Designing a minibinder against an anti-sigma factor antagonist

An arginine stands on a loop among hydrophobic helical residues in the target, an anti-sigma factor antagonist from Sphingobacteriaceae, or possibly one domain of it. Every structure and binding outcome here is computed, not measured.

Target: MIEIYKHENYCVLKIGKSEANLELADSLKNAVSATIEKGHIFIIVDFKQVDYVDSTFLAALVSALKEAMKHKGDIAVARLNKHIEHLFRLVRMDKVLMIFPDLPESFTGSFGRNSGGQS

Starting 70-residue binder: MSKEEELREMIKEVVEFFREYLGVDEDSEVTMEVLEENEDFIIIRFRFQDKKDGKIYEGSVLFPLFFLSN

A model of the two together, with the target as the first chain:
């Protein structure tokens, strides 16, 4: 399942399965919505245990990102294995959300989407 | 580079990646089918057929269509 916990100034959604697929898509969206409802709008999805990701989970991730952005928040991903990170970069997902090799000390948004400096 | 050109390049790179990952022949046939397309992303199903034994490998990949919102 997906574990939710606070880390520094953001929340972590840790994927507890090795395959991030359709089975987890609704769980991801629900976890993001619940986290935002509690006032935590900066979220990192932790892929440490994930060996495989498919398009249905990625669609859920994009949908969740749009929800976070509506609330002036953001979503990033962390701890992708080498093959998943390569695929993310091939499809330019790294232009959509930040990729962290480890959980960072802080996260307040990507690419200026939720900073006052962009406007 | 136009968005169409960028998508075409992303698709080309993904096909090359899957040929290596699946271990199929460089001459293997690949076909593509659009499963879903909206303003945010496109999902394409890739189908590789190994010429050596005729085995079919299928998978789908999401390509984001928005990735700069400046």
């Amino acid at each position: 399942m997906i574990e939710i916990y606070k880390h520094e100034n953001y929340c972590v959604l840790k994927i507890g399965k090795s395959e991030a697929n359709l089975e987890l898509a609704d769980s991801l969206k629900n976890a993001v919505s619940a986290t935002i409802e509690k006032g935590h709008i900066f979220i990192i999805v932790d892929f440490k245990q994930v060996d495989y990701v498919d398009s249905t989970f990625l669609a859920a991730l994009v949908s969740a990102l749009k929800e976070a952005m509506k609330h002036k928040g953001d979503i990033a991903v962390a701890r992708l294995n080498k093959h998943i990170e390569h695929l993310f970069r091939l499809v330019r997902m790294d232009k959509v959300l930040m990729i962290f090799p480890d959980l960072p000390e802080s996260f307040t948004g990507s690419f200026g989407r939720n900073s006052g400096g962009q406007s | 580079m136009s968005k169409e050109e960028e998508l075409r390049e992303m698709i080309k790179e993904v096909v090359e990646f899957f040929r290596e990952y699946l271990g199929v022949d460089e001459d293997s046939e690949v076909t593509m089918e659009v499963l879903e397309e909206n303003e945010d992303f496109i999902i394409i199903r890739f189908r590789f057929q190994d010429k050596k034994d005729g085995k079919i490998y299928e998978g789908s990949v999401l390509f984001p269509l928005f990735f700069l919102s400046n």

Each round alters the reference, the best design so far. Changed residues always belong to the binder.

Could Asp40 to Glu with Phe63 to Tyr weaken the interaction?

Prediction: Yes, greatly. Loop residue Asp40 forms a salt bridge with target Lys66, and strand residue Phe63 rests on target Val91. The changes lengthen the acid and add a ring hydroxyl, but the variant has no reliable pose to show which matters.

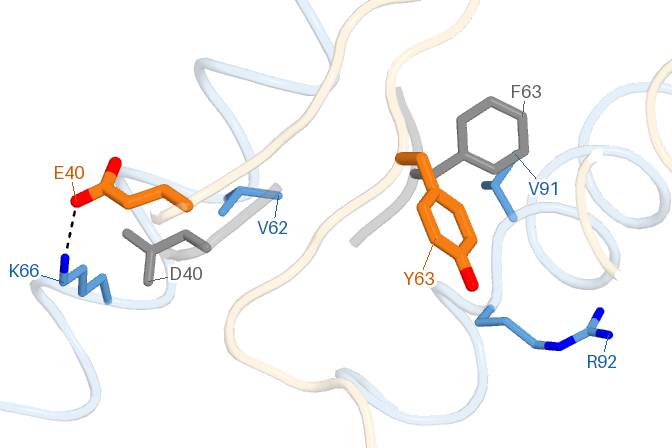
Asp40 to Glu and Phe63 to Tyr near target Lys66 and Val91, with old side chains gray, new ones orange and target residues blue. These views use one predicted model apiece and draw its polar contacts as dashes; the description keeps to bonds found in a majority of the models.

What do Ser60 to Asp and Asn70 to Val do to the interaction?

Prediction: Nothing notable. Strand residue Ser60 hydrogen-bonds to target Ser55, which Asp only grazes, and terminal position 70 makes no lasting contact either way. Binder Glu39 also loses its salt bridge to target Lys66, so both bonds seem dispensable. The reference stays.

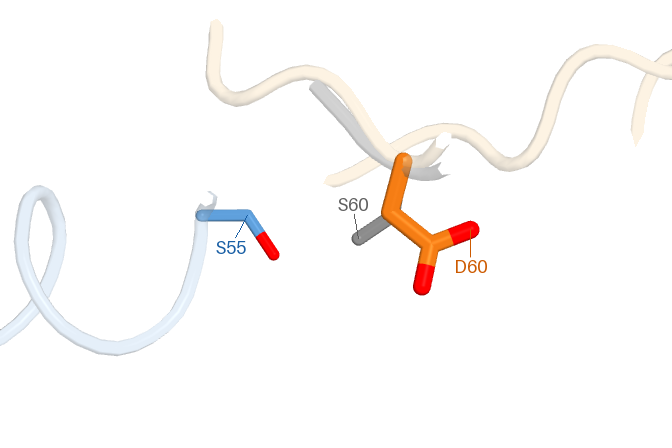
Ser60 to Asp beside target Ser55.

What is the net effect on binding of Phe63 to Asp with Ser69 to Gln?

Prediction: A large loss, with no dependable pose. Loop residue Ser69 has no steady contact to lose, so the likelier cause is a charge replacing the ring against target Val91.

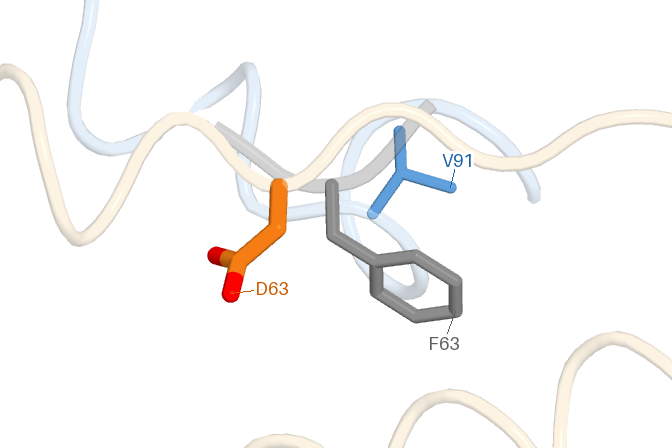
Phe63 to Asp beside target Val91.

What would you expect from Asp40 to Ile with Phe63 to Val?

Prediction: Probably weaker binding, and the pose is uncertain. Ile cannot pair with target Lys66, and Val offers target Val91 less surface than Phe. Either could be responsible.

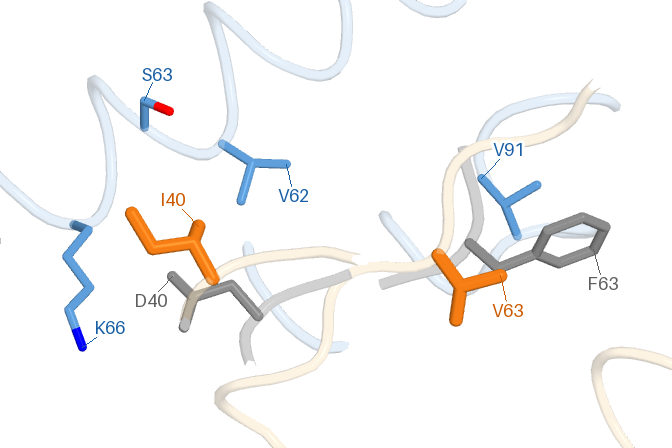
Asp40 to Ile and Phe63 to Val near target Lys66 and Val91.

Could Met10 to Asp with Glu13 to Lys weaken the interaction?

Prediction: Unlikely; it should strengthen it. On the first helix, Met10 touches target Val91 and Arg92, while Glu13 pairs with Arg92. Now Asp10 makes that salt bridge, and Lys13 and binder Val14 lie against target Leu90. Moving the acid may seat the helix better. Both changes enter the reference.

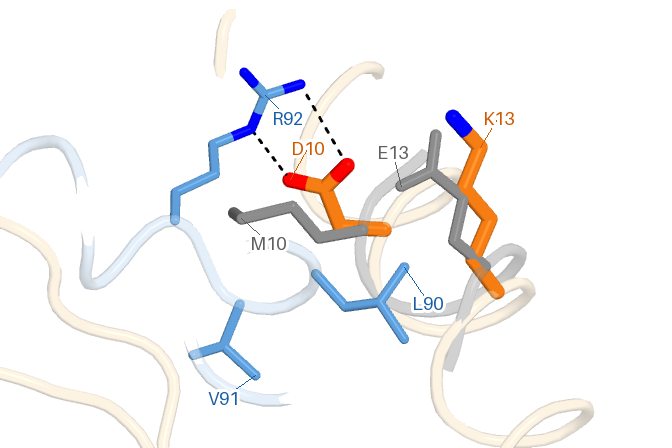
Met10 to Asp and Glu13 to Lys near target Leu90, Val91 and Arg92.

What do Pro64 to Leu and Leu68 to Ile do to the interaction?

Prediction: They loosen it sharply, leaving no trustworthy pose. In the reference, strand residue Pro64 nestles against target Val91, Met93 and Val96, and loop residue Leu68 shares a backbone hydrogen bond with target Lys95. Proline's compact, rigid ring may be hard to replace.

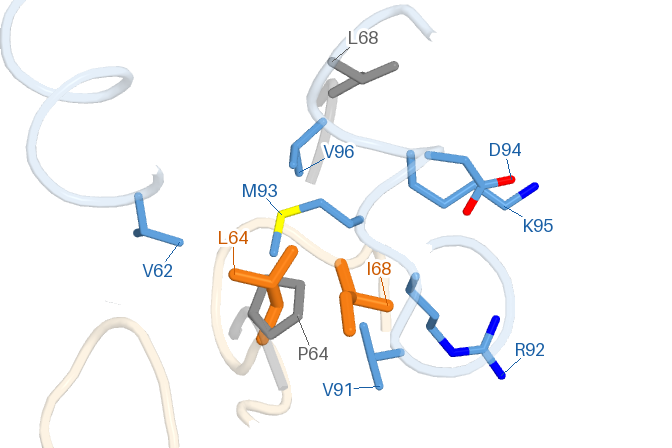
Pro64 to Leu and Leu68 to Ile near target Val91, Met93, Lys95 and Val96.

What is the net effect of Ile43 to Val with Pro64 to Ala?

Prediction: A large loss in binding, without a credible pose. Both side chains shrink, plausibly thinning the packing of strand residue Ile43 on target Ser55 and of Pro64 on its hydrophobic patch.

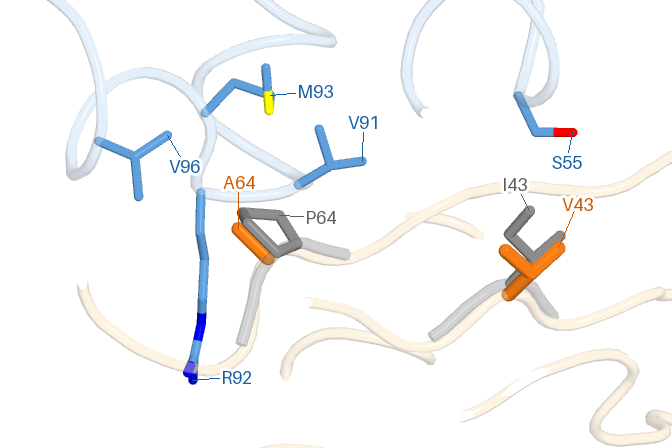
Ile43 to Val and Pro64 to Ala near target Ser55, Val91, Met93 and Val96.

What would you expect from Phe66 to Tyr with Phe67 to Asp?

Prediction: Probably weaker binding. In the loop, Phe66 covers target Val62, Leu65, Lys66 and Val96, and Phe67 covers Lys95 and Val96. Tyr66 reaches only target Lys95, Asp67 makes no steady contact, and binder Val14 leaves target Leu90. This largely nonpolar surface seems to suit the more polar pair poorly.

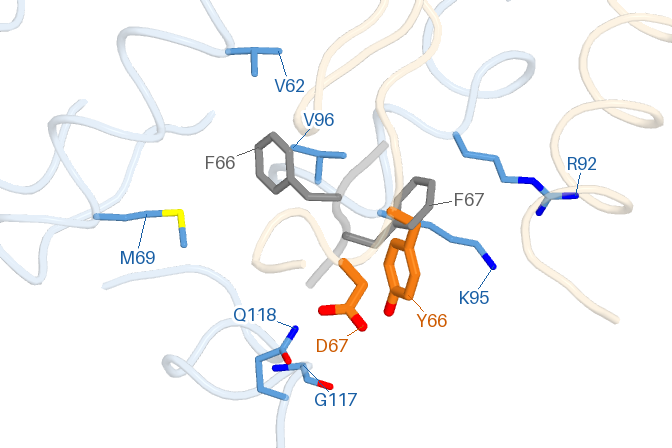
Phe66 to Tyr and Phe67 to Asp near target Val62, Lys95 and Val96.

Could Val14 to Lys with Ile43 to Val weaken the interaction?

Prediction: Yes, severely, and no reliable pose emerges. Lys may crowd a charge against target Leu90, where Val14 sits, though trimming Ile43 beside target Ser55 could contribute too.

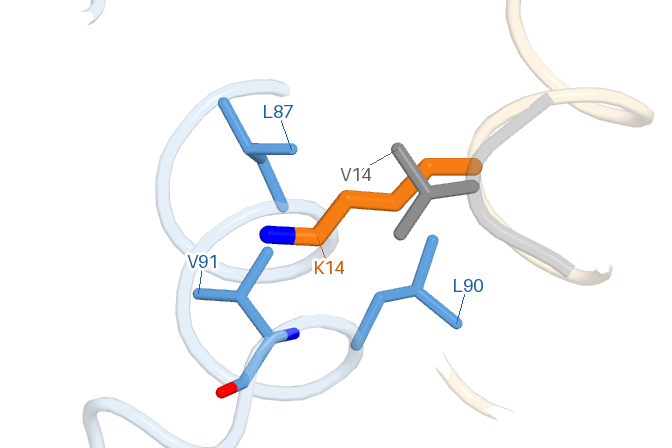
Val14 to Lys, laid onto the earlier design's pose, near target Leu87, Leu90 and Val91.

What do Asp10 to Met and Ser60 to Gly do to the interaction?

Prediction: They loosen it. Met10 touches target Val91 and Arg92 but cannot keep Asp10's salt bridge, and Gly60 gives up the hydrogen bond to target Ser55. That bond seemed dispensable earlier, which points to the lost acid, although glycine could also destabilize the strand.

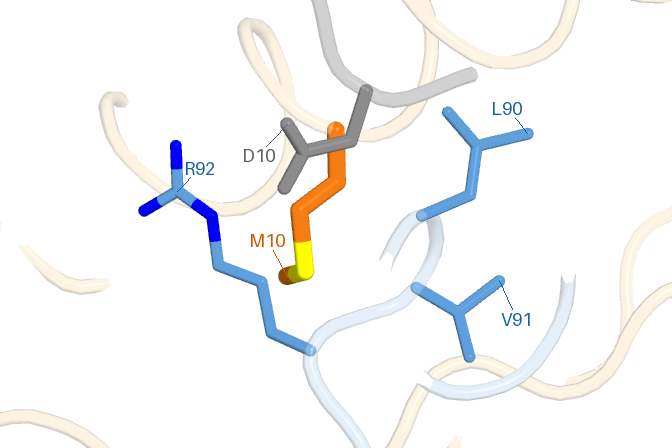
Asp10 to Met near target Leu90, Val91 and Arg92.

What is the net effect of Asp10 to Gln with Pro64 to Arg?

Prediction: A large loss in binding, with the pose unresolved. Gln removes the charge paired with target Arg92, while the binder's new Arg puts a bulky cation where Pro64 meets target Val91, Met93 and Val96. Both are plausible penalties.

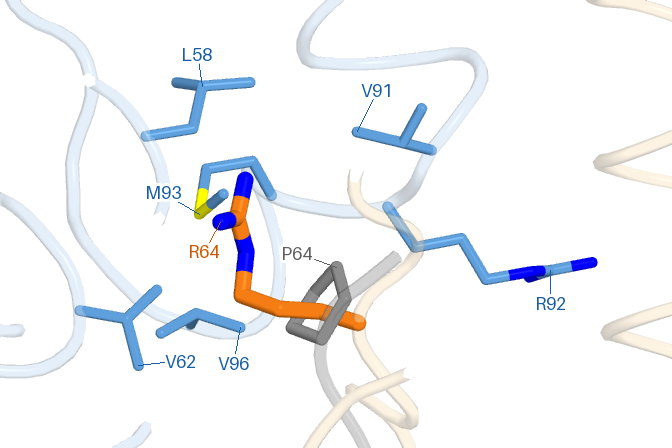
Pro64 to Arg, laid onto the earlier design's pose, near target Val91, Met93 and Val96.

What would you expect from Phe66 to Leu with Leu68 to Ile?

Prediction: Probably little change in binding, so the reference stands. Phe66's packing around target Val62 and Leu68's backbone bond to target Lys95 both vanish, while binder Glu39 regains target Lys66. The contacts do not readily explain this tolerance. It does suggest that Pro64 to Leu drove the earlier loss involving Ile68.

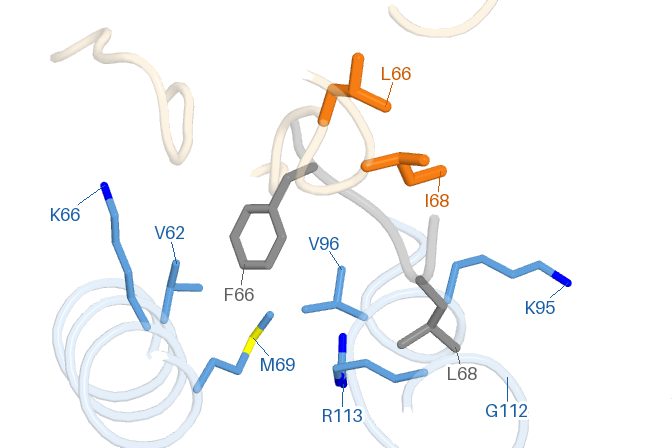
Phe66 to Leu and Leu68 to Ile near target Val62, Lys66, Lys95 and Val96.

Could Phe17 to Tyr with Val24 to Leu weaken the interaction?

Prediction: Unlikely; it should strengthen it. Helix residue Phe17 touches target His83, His86, Leu87 and Leu90, whereas Tyr keeps only His86 and Leu90. Loop position 24 has no steady contact either way, but binder Leu68 gains target Phe111. These contacts leave the cause unclear. Both changes carry forward.

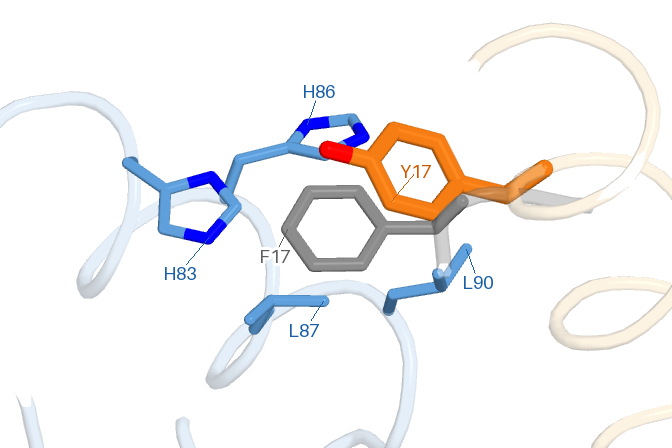
Phe17 to Tyr near target His83, His86, Leu87 and Leu90.

What do Phe41 to Leu and Ile43 to Met do to the interaction?

Prediction: They loosen it. These strand positions keep their target partners, Ala59 and Val62 for position 41 and Ser55 for 43, though binder Leu68 loses target Phe111. The aromatic ring and branched Ile may simply fit more snugly.

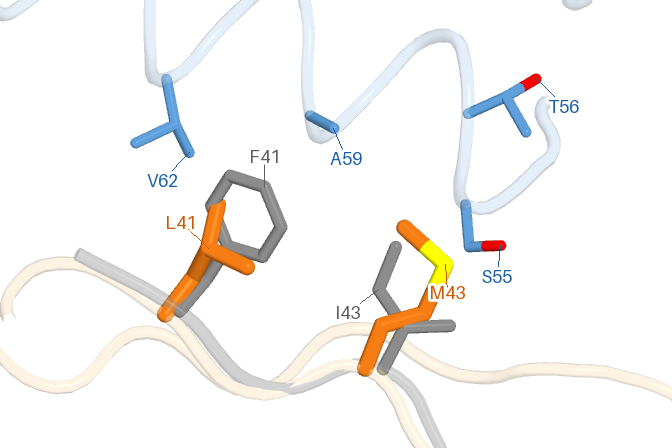
Phe41 to Leu and Ile43 to Met near target Ser55, Ala59 and Val62.

What is the net effect of Glu6 to Gln with Ser60 to Ala?

Prediction: A net gain in binding. Helix residue Glu6 has a salt bridge to target Arg92; Gln just leans on it, while binder Asp10 keeps its own bridge. Ala60 drops the hydrogen bond to target Ser55. Binder Leu68 leaves target Phe111, but binder Ser69 now hydrogen-bonds to the backbone of target Gly112, which may explain the gain. Both changes join the reference.

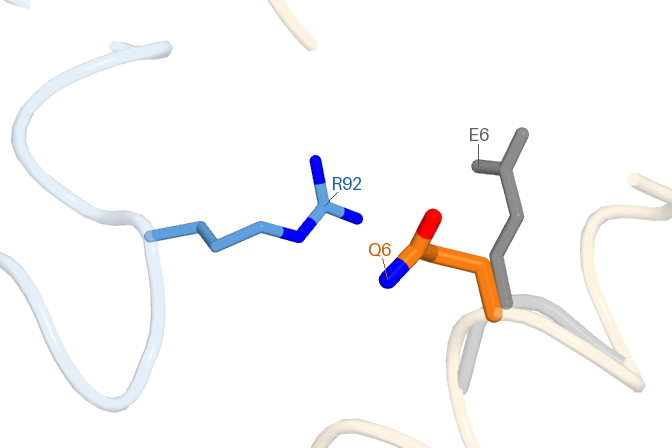
Glu6 to Gln beside target Arg92.

What would you expect from Ile43 to Gln with Leu68 to Asp?

Prediction: Probably much weaker binding. Gln43 hydrogen-bonds to target Ser55, which Ile only brushes. However, Asp68 loses Leu68's backbone bond to target Lys95 and its packing on Lys95, Val96, Ser110 and Arg113, and binder Ser69 lets go of target Gly112. The charge probably dislodges the binder's tail.

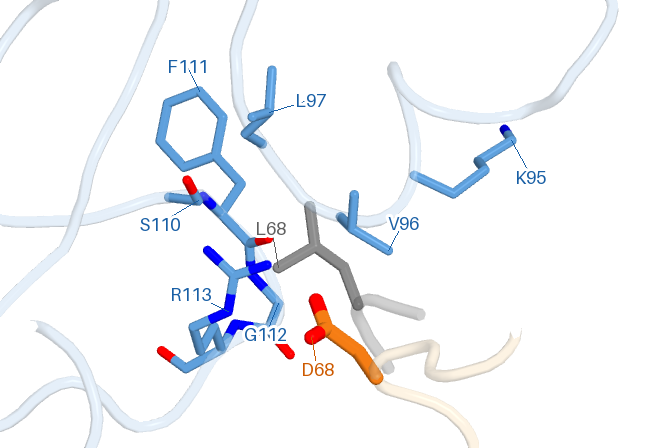
Leu68 to Asp near target Lys95, Val96, Ser110, Phe111, Gly112 and Arg113.

The best design carries Glu6 to Gln, Met10 to Asp, Glu13 to Lys, Phe17 to Tyr, Val24 to Leu and Ser60 to Ala. It is predicted to bind far better than the start, with a confidently modelled interface.

Final binder: MSKEEQLREDIKKVVEYFREYLGLDEDSEVTMEVLEENEDFIIIRFRFQDKKDGKIYEGAVLFPLFFLSN

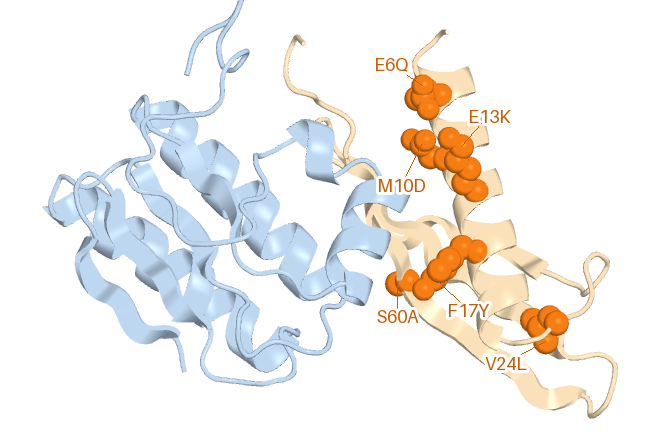
The final complex, target pale blue and binder pale orange, with side chains that differ from the start as orange spheres.

Because changes come in pairs, advice on any one position is an inference. The predictions favor a hydrophobic center: binder Phe63 on target Val91, Pro64 against Val91, Met93 and Val96, and Phe41 and Leu62 around target Ala59. On the binder's helix they favor Asp10 facing target Arg92, with neutral Gln6 nearby, nonpolar Val14 on target Leu90, and Tyr17 against target His86 and Leu90. Binder Asp40 supplies the acid for target Lys66.

In the binder's tail, the predictions favor nonpolar residues at 66 to 68 near target Val96, with Ser69 free to bond to target Gly112. A hydrogen bond to target Ser55 appears optional. They disfavor replacing binder Ile43, Phe63 or Pro64, and placing charges at binder positions 14, 67 or 68.